# Fitting an antibody to the charges and exposed backbone of a cupin

This site poses a mixed chemical problem. Arginine, lysine and glutamate side chains lie close together on its strands, beside aromatic rings and a loop with exposed backbone. A binder has to accommodate both signs of charge while fitting the uncharged surface next to them.

The target is a cupin domain-containing protein from Hyphomicrobiales: MEVGVWECTPGRFKAARETNSEICHIVSGRVSLHNSDGTSRDVGPGEMLVLPIGWRREWTIHEKTRKLYILHFMG

The starting binder is an antibody Fv: VH: QVQLQQPGAELVMPGASVKLSCKASGYTSTNYYMHWVKQRPGEGLEWIGEIWPLDGDTNDNQKFKGKATLTVDKSSSTAYMQLSSLTSEDSAVYYCARRFYDEKTGSKVDYWGQGTSVTVSS VL: DIQMTQSPSSLSASLGGKVTITCKASQDVYKFLAWYQHKPGKGPRLLIHYSSTLEPGIPSRFSGSGSGRDYSFSISNLEPVDIATYYCLQIYRGATFGAGTKLELK

Predicted complex (target, then binder):
Amino acid sequence: MEVGVWECTPGRFKAARETNSEICHIVSGRVSLHNSDGTSRDVGPGEMLVLPIGWRREWTIHEKTRKLYILHFMG
Amino acid sequence: QVQLQQPGAELVMPGASVKLSCKASGYTSTNYYMHWVKQRPGEGLEWIGEIWPLDGDTNDNQKFKGKATLTVDKSSSTAYMQLSSLTSEDSAVYYCARRFYDEKTGSKVDYWGQGTSVTVSS
Amino acid sequence: DIQMTQSPSSLSASLGGKVTITCKASQDVYKFLAWYQHKPGKGPRLLIHYSSTLEPGIPSRFSGSGSGRDYSFSISNLEPVDIATYYCLQIYRGATFGAGTKLELK
């Protein structure tokens, strides 16, 4: 199990939870998570995300974003 | 040390197909999108599509649907674009390019292949 | 699809001068807008990403600005090596090039 803080600059990238899961809390910033069907969800400060194993989404980071995260590894 | 290697030229017959390659080295190619771009002589740059090598998911310019098919071979770190039913309009230079994301510097299409010149004989 | 309208299509300017090129997007691209220099026989060269961030090794006489739909790119103190075609590129959704601006020196 890993706990930490991640900070990132604006950008667009695809991320996947192939062998681990993540719970994270958005401390500051603004992001969009893009679904394969073309819909999206905006996430901002105070919101929690649960990213189970097998989760895959494209992220758009609209402004400098800081999150607290917990990674749980299989095994 | 990032390199995108493309063959320099392809000469092909009208009505045929050609499969262009782009071999990536110097980075973990499964983590970043690969883009394909067309340029006809005397014309501008035109985006064809992008592929995420990890799962082969593509986002294609609708204009090239049915003309261009993007694939990847993860084991060889090579992206491919197949052009079908070739005509003189397909004579162009075709580039591959990497879209990179870094948490400090953001997203950019930063490294480009030198391009493959495709000539459809008439 | 996001359309990019780049103006002007061509420019003629004097050594040491300044030029400005604009790109207008059909919708907000949230500063995911880059500028490229393209010379014949070479691959495109990235100059600026994220609207205004200058790439390492690119001279400070190149600059970019803008947000939303409206973006600008400028070259000051023009040099002969700046003869090229310049393109904007949005990468917010898929990617879209502007039509290009051919720069010539008088």

All structures and outcomes here are model predictions, and none has been tested experimentally. Numbering runs sequentially along each chain, with antibody residues labelled heavy or light.

At the start, heavy E50 forms a salt bridge with target R12, and heavy R99 with target E58. Heavy D55 and D57 pair with target K14, while CDR-H3 lies along the stretch from target W6 to F13. Each mutant is made from the running best and compared with it.

## Light Y30N

The binder with light Y30N is predicted to outbind the running best. In CDR-L1, the tyrosine only grazes target H62, whereas asparagine hydrogen-bonds to that residue's backbone. A short amide probably suits this backbone better than a bulky ring. The backbone of heavy G106 also gains a hydrogen bond to target T9. The replacement is kept.

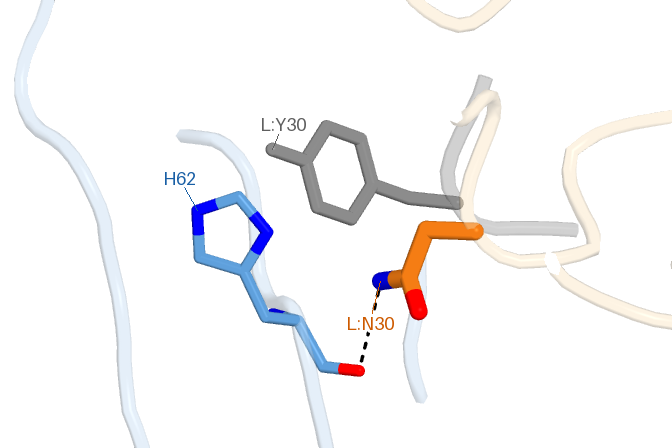
Light Y30N beside target H62, with the old side chain gray, the new one orange and target residues blue. Only one of the repeated predictions is pictured each time, with dashes for its possible hydrogen bonds; the text counts only contacts that most of the models share.

## Heavy E50R

When introduced into this binder, heavy E50R severely impairs predicted binding. The CDR-H2 glutamate pairs with target R12, although it also sits near the like-charged target E58. With arginine, no reliable bound arrangement emerges, plausibly because attraction to target R12 becomes repulsion. The glutamate stays.

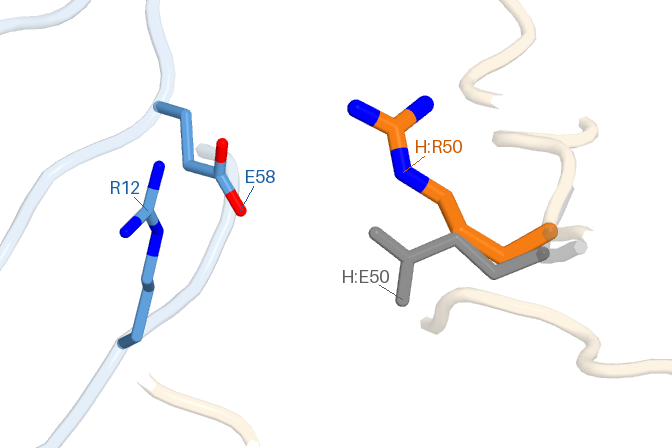
Heavy E50R with target R12 and E58.

## Heavy E103S + light F32Y + light Y92R

If heavy E103S + light F32Y + light Y92R goes ahead, the running best is expected to be the far better binder. Heavy E103 lies against target W6 and C8 and hydrogen-bonds to W6 and T9. Light F32 covers target P10, G11 and T60, and light Y92 rests on target T60 and H62. The mutant cannot be placed confidently and is dropped, with no single replacement identifiable as the cause.

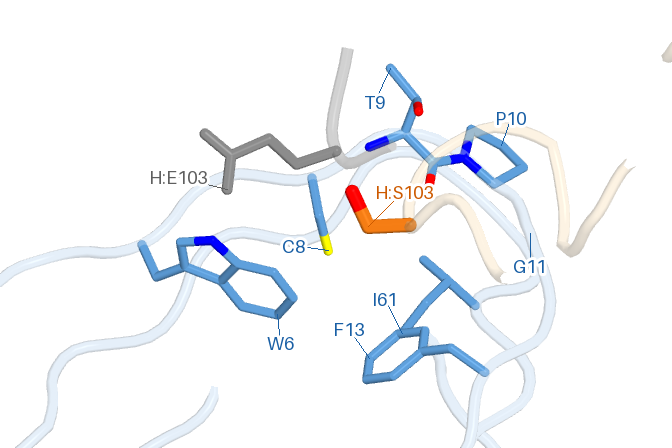
Heavy E103S, overlaid on the earlier pose, near target W6, C8 and T9.

## Light Y50L

The binder with light Y50L outbinds the running best in the model. The CDR-L2 tyrosine rests on target P10, while leucine only brushes target T9 and P10. Elsewhere, light Y92 gains a hydrogen bond to target H62, and heavy K104 takes over from heavy G106 in bonding to target T9. The smaller side chain may let neighbouring loops settle, since its own contacts do not explain the gain. It is carried forward.

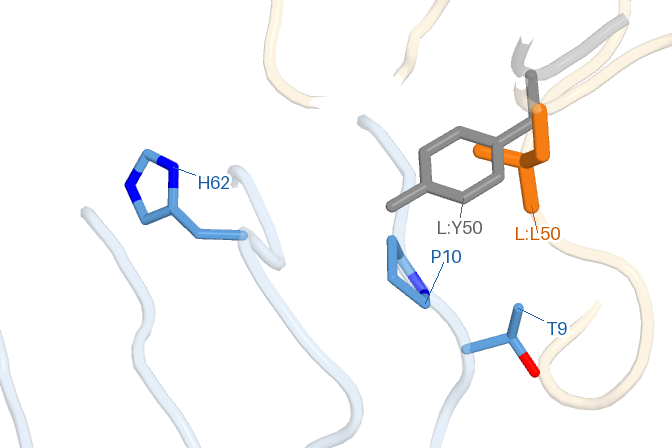
Light Y50L with target T9, P10 and H62.

## Heavy E50R with light L50 present

Introduced into the updated binder, heavy E50R greatly weakens computed binding. The salt bridge to target R12 disappears, and the arginine scarcely reaches target E58. Heavy R99 also loses its bridge to target E58. New contacts, including heavy L54 against target E18, apparently cannot repay the lost charge pairing, and the mutant is discarded.

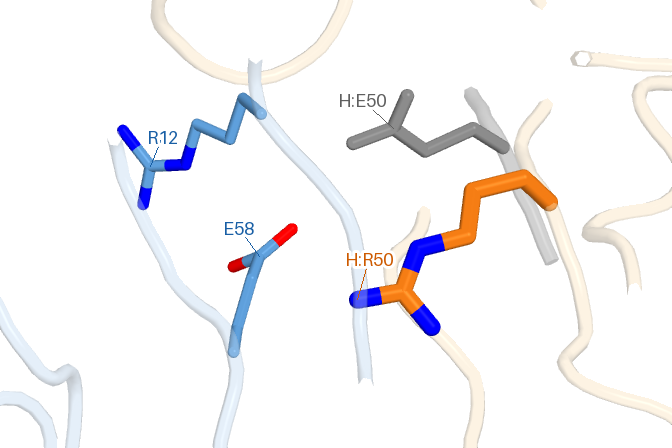
Heavy E50R near target R12 and E58.

## Heavy Y33F

If heavy Y33F is made, the running best is predicted to remain the better binder. This CDR-H1 tyrosine touches target F13 and K14 and hydrogen-bonds to target E58. Phenylalanine sits against target K14 and E58 but lacks the hydroxyl, which probably leaves the carboxylate short of a partner. Heavy E103 also loses its hydrogen bond to target W6. Tyrosine is retained.

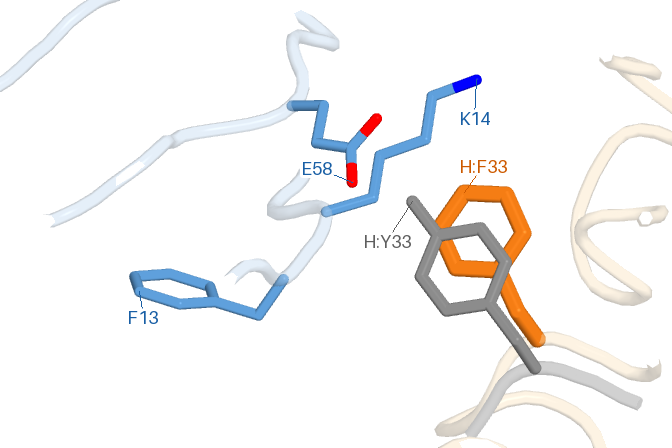
Heavy Y33F with target F13, K14 and E58.

## Heavy D55N + D102E + E103Y

The binder with heavy D55N + D102E + E103Y is modelled to underperform the running best by a wide margin. Heavy D55N removes a charge that pairs with target K14 and R56, and heavy E103Y puts a large ring where glutamate fits against target W6 and C8. Heavy D102 only skims target T9. Without a dependable structure these effects cannot be separated, and none of the replacements is kept.

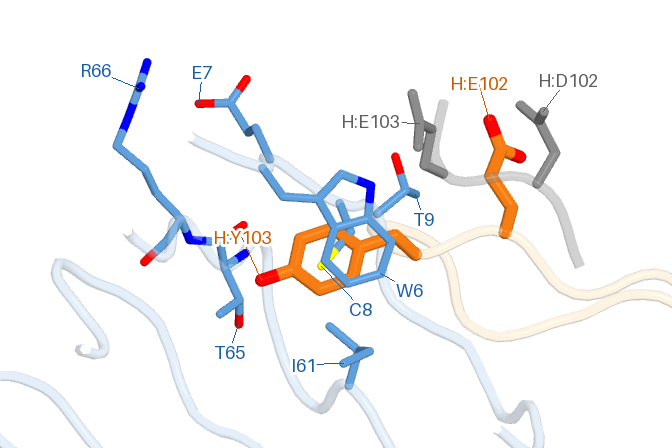
Heavy E103Y and D102E, overlaid on the earlier pose, near target W6, C8 and T9.

## Heavy Y33K + heavy L54F + light Y92N

When introduced together, heavy Y33K + heavy L54F + light Y92N sharply impair predicted binding. The replaced tyrosines provide both ring contacts and hydrogen bonds, heavy Y33 bonding to target E58 and light Y92 to target H62. Heavy L54 makes only glancing contact with target E18 and R56. Losing the tyrosines is a plausible cause, but the mutant's placement is uncertain. It is set aside.

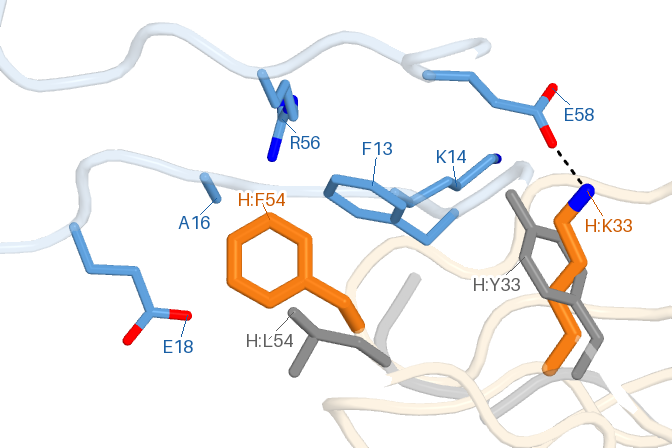
Heavy Y33K and L54F near target K14, E18, R56 and E58.

## Heavy Y101R

If heavy Y101R goes ahead, the running best is expected to bind far better. This CDR-H3 tyrosine lies on target G11 and F13 and hydrogen-bonds to the backbone of target T9. Glycine leaves room for a flat ring to approach closely, and a flexible, charged arginine is probably a poor substitute. No convincing complex emerges, so tyrosine stays.

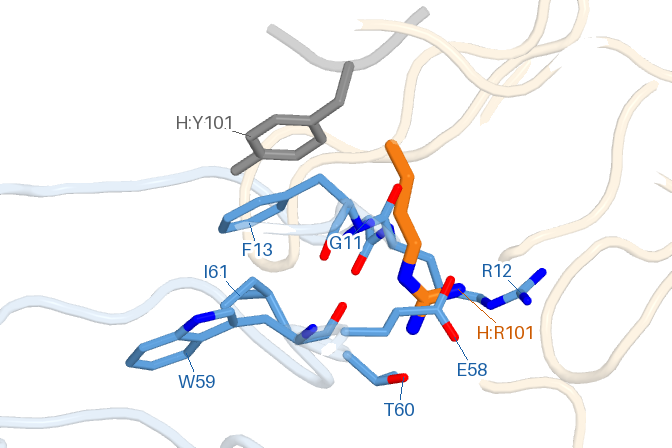
Heavy Y101R, overlaid on the earlier pose, near target G11, R12 and F13.

## Heavy Y101F

The binder with heavy Y101F roughly matches the running best in predicted binding. Phenylalanine gives up the hydrogen bond to target T9 but still covers target G11 and F13 and also touches C8. Although some contacts elsewhere lapse, the result suggests that the ring matters more than its hydroxyl here, in contrast to heavy Y33. The running best is unchanged.

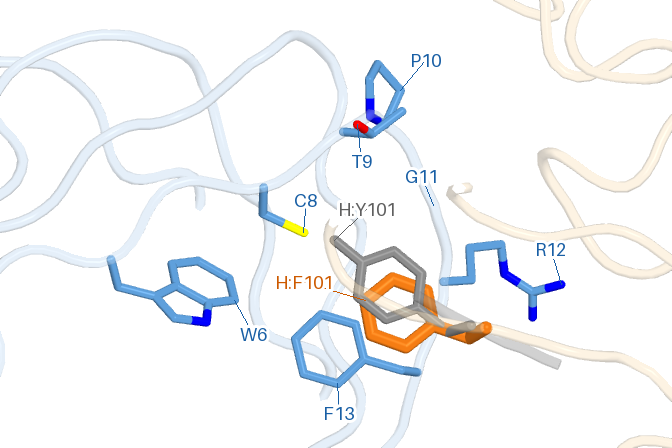
Heavy Y101F with target C8, T9, G11 and F13.

## Heavy P53V

When introduced into this binder, heavy P53V improves modelled binding. Neither residue makes steady contact with the target, and heavy Y33 loses its contact with target K14, so the contacts do not explain the gain. Removing proline's backbone constraint might help CDR-H2 position its other residues. Valine is carried forward.

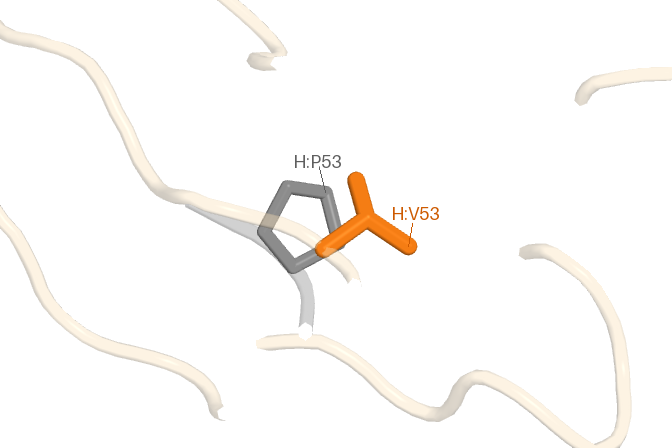
Heavy P53V, with no target residue close enough to be drawn.

## Heavy E50R with heavy V53 present

If heavy E50R is made in this background, the running best is predicted to be much the stronger binder. The arginine now forms a salt bridge with target E58, but heavy R99 loses its own. Target R12 loses both its glutamate partner and a hydrogen bond from the light I91 backbone. The antibody's arginines seem to compete for the same carboxylate, and the mutant is dropped.

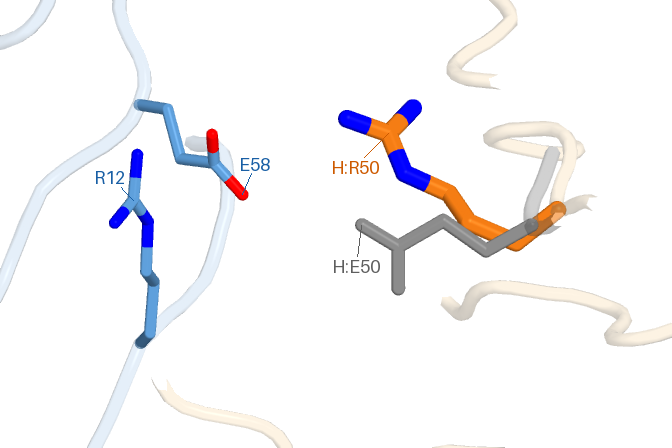
Heavy E50R alongside target R12 and E58.

## Heavy Y33N + Y101R + T105L

The binder with heavy Y33N + Y101R + T105L falls far below the running best in computed binding and has no trustworthy pose. It lacks both the tyrosine that bonds to target E58 and the ring that now covers target W6, G11 and F13. Heavy T105 hardly reaches target T9. Heavy Y101R was damaging alone and could account for the result, though the others may contribute. None is kept.

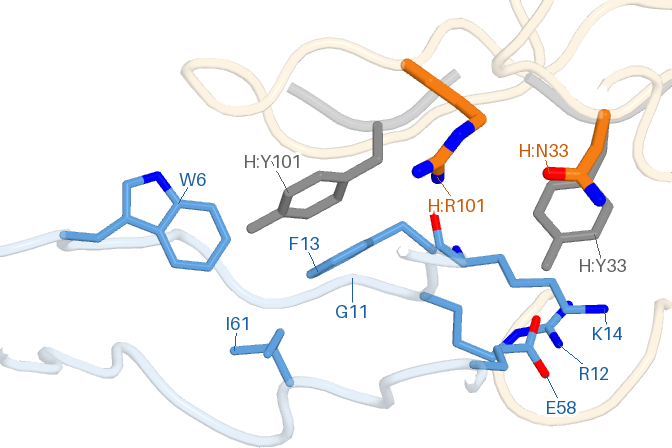
Heavy Y101R and Y33N, overlaid on the earlier pose, near target W6, G11, F13 and E58.

## Heavy Y101I

Placed in this binder, heavy Y101I severely impairs predicted binding and leaves the bound arrangement unresolved. Isoleucine is hydrophobic, but its branched shape probably cannot reproduce a ring's fit across target W6, G11 and F13. Taken with the arginine and phenylalanine mutants, this points to a need for a flat aromatic side chain. Tyrosine remains.

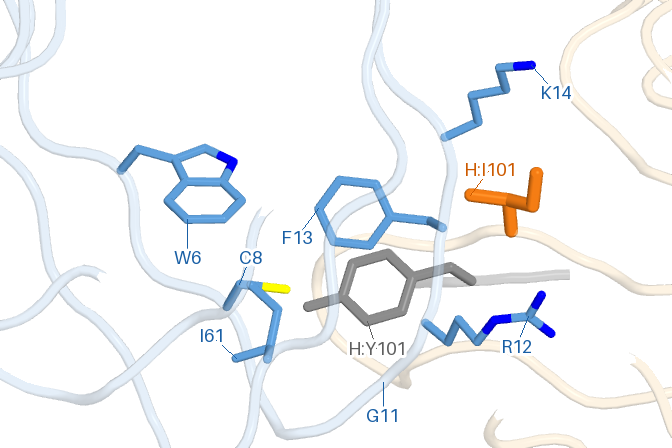
Heavy Y101I with target W6, G11 and F13.

## Heavy E50R + heavy R99E + light G94V

If heavy E50R + heavy R99E + light G94V goes ahead, the running best is predicted to be outperformed. The charged positions trade partners: heavy R50 bridges to target E58, while heavy E99 in CDR-H3 lies against target R12 and bridges to it. Heavy R50 is still near the positive charge of target R12. In CDR-L3, light V94 keeps glycine's backbone hydrogen bond to that arginine. Light I91 now also presses against target R12, and heavy W52 against target F13.

Heavy E50R alone leaves two arginines facing an oppositely charged pair on the target. Reversing heavy R99 as well probably rescues it by giving each target charge a partner, although the share due to light G94V is not isolated. All three replacements are kept.

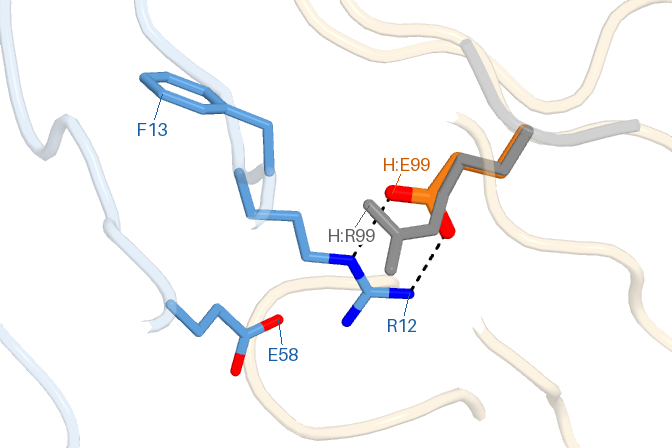
Heavy R99E with target R12, F13 and E58.

## Heavy S107W

The binder with heavy S107W is predicted to underperform the running best by far. This small CDR-H3 serine fits against target G11 and hydrogen-bonds to the backbone of target R12. Tryptophan removes the hydroxyl and probably needs more room than is available. The mutant has no reliable placement, and serine stays.

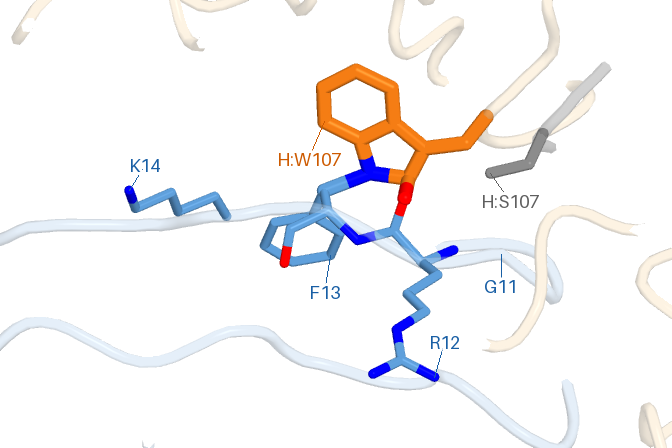
Heavy S107W with target G11, R12, F13 and K14.

## Heavy Y101Q + heavy S107Y + light V29I

When introduced into this binder, heavy Y101Q + heavy S107Y + light V29I greatly weakens modelled binding, with no credible pose. The mutant removes the ring over target W6, G11 and F13 and enlarges the serine beside target R12. Light V29 has no steady target contact. Both heavy replacements echo earlier unfavorable ones, but neither is tested alone. The set is discarded.

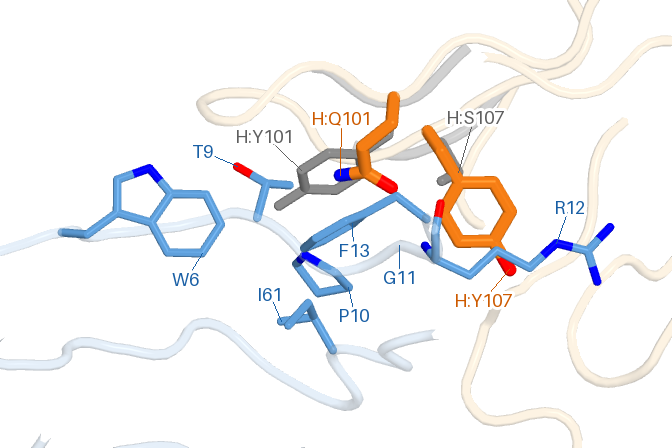
Heavy Y101Q and S107Y, overlaid on the earlier pose, near target W6, G11, R12 and F13.

## What this target wants from a binder

The best design carries heavy E50R + P53V + R99E and light Y30N + Y50L + G94V. It is predicted to bind far better than the start, through a confidently modelled interface.

Its sequence is: VH: QVQLQQPGAELVMPGASVKLSCKASGYTSTNYYMHWVKQRPGEGLEWIGRIWVLDGDTNDNQKFKGKATLTVDKSSSTAYMQLSSLTSEDSAVYYCAREFYDEKTGSKVDYWGQGTSVTVSS VL: DIQMTQSPSSLSASLGGKVTITCKASQDVNKFLAWYQHKPGKGPRLLIHLSSTLEPGIPSRFSGSGSGRDYSFSISNLEPVDIATYYCLQIYRVATFGAGTKLELK

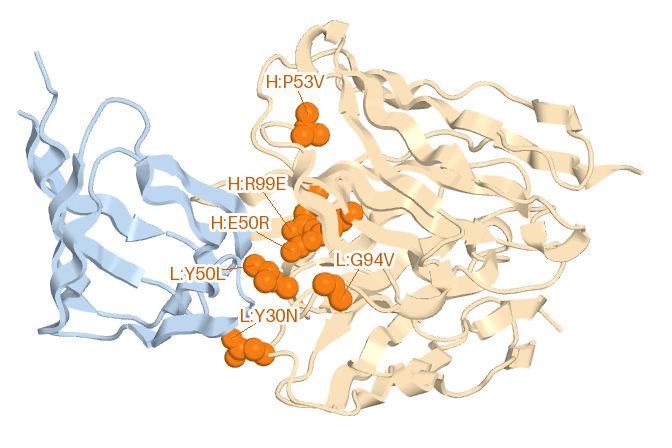
The final complex, with the target pale blue, the binder pale orange and side chains that differ from the start as orange spheres.

The predictions favor opposite charges at heavy positions 50 and 99, so that target R12 and E58 each have a partner. The preferred arrangement is heavy R50 with heavy E99, accompanied by light V94. They also favor an aromatic ring at heavy 101, tyrosine at heavy 33 and a small polar side chain at heavy 107. Around this core, asparagine at light 30, leucine at light 50 and valine at heavy 53 each improve predicted binding.

The best design also retains heavy D55 and D57 against target K14, heavy E103 along target W6 to T9, and the rings of heavy W52, light F32 and light Y92, though no mutant tests these individually. The predictions argue against arginine at both heavy 50 and 99, a non-aromatic residue at heavy 101, loss of the heavy Y33 hydroxyl, and bulk at heavy 107.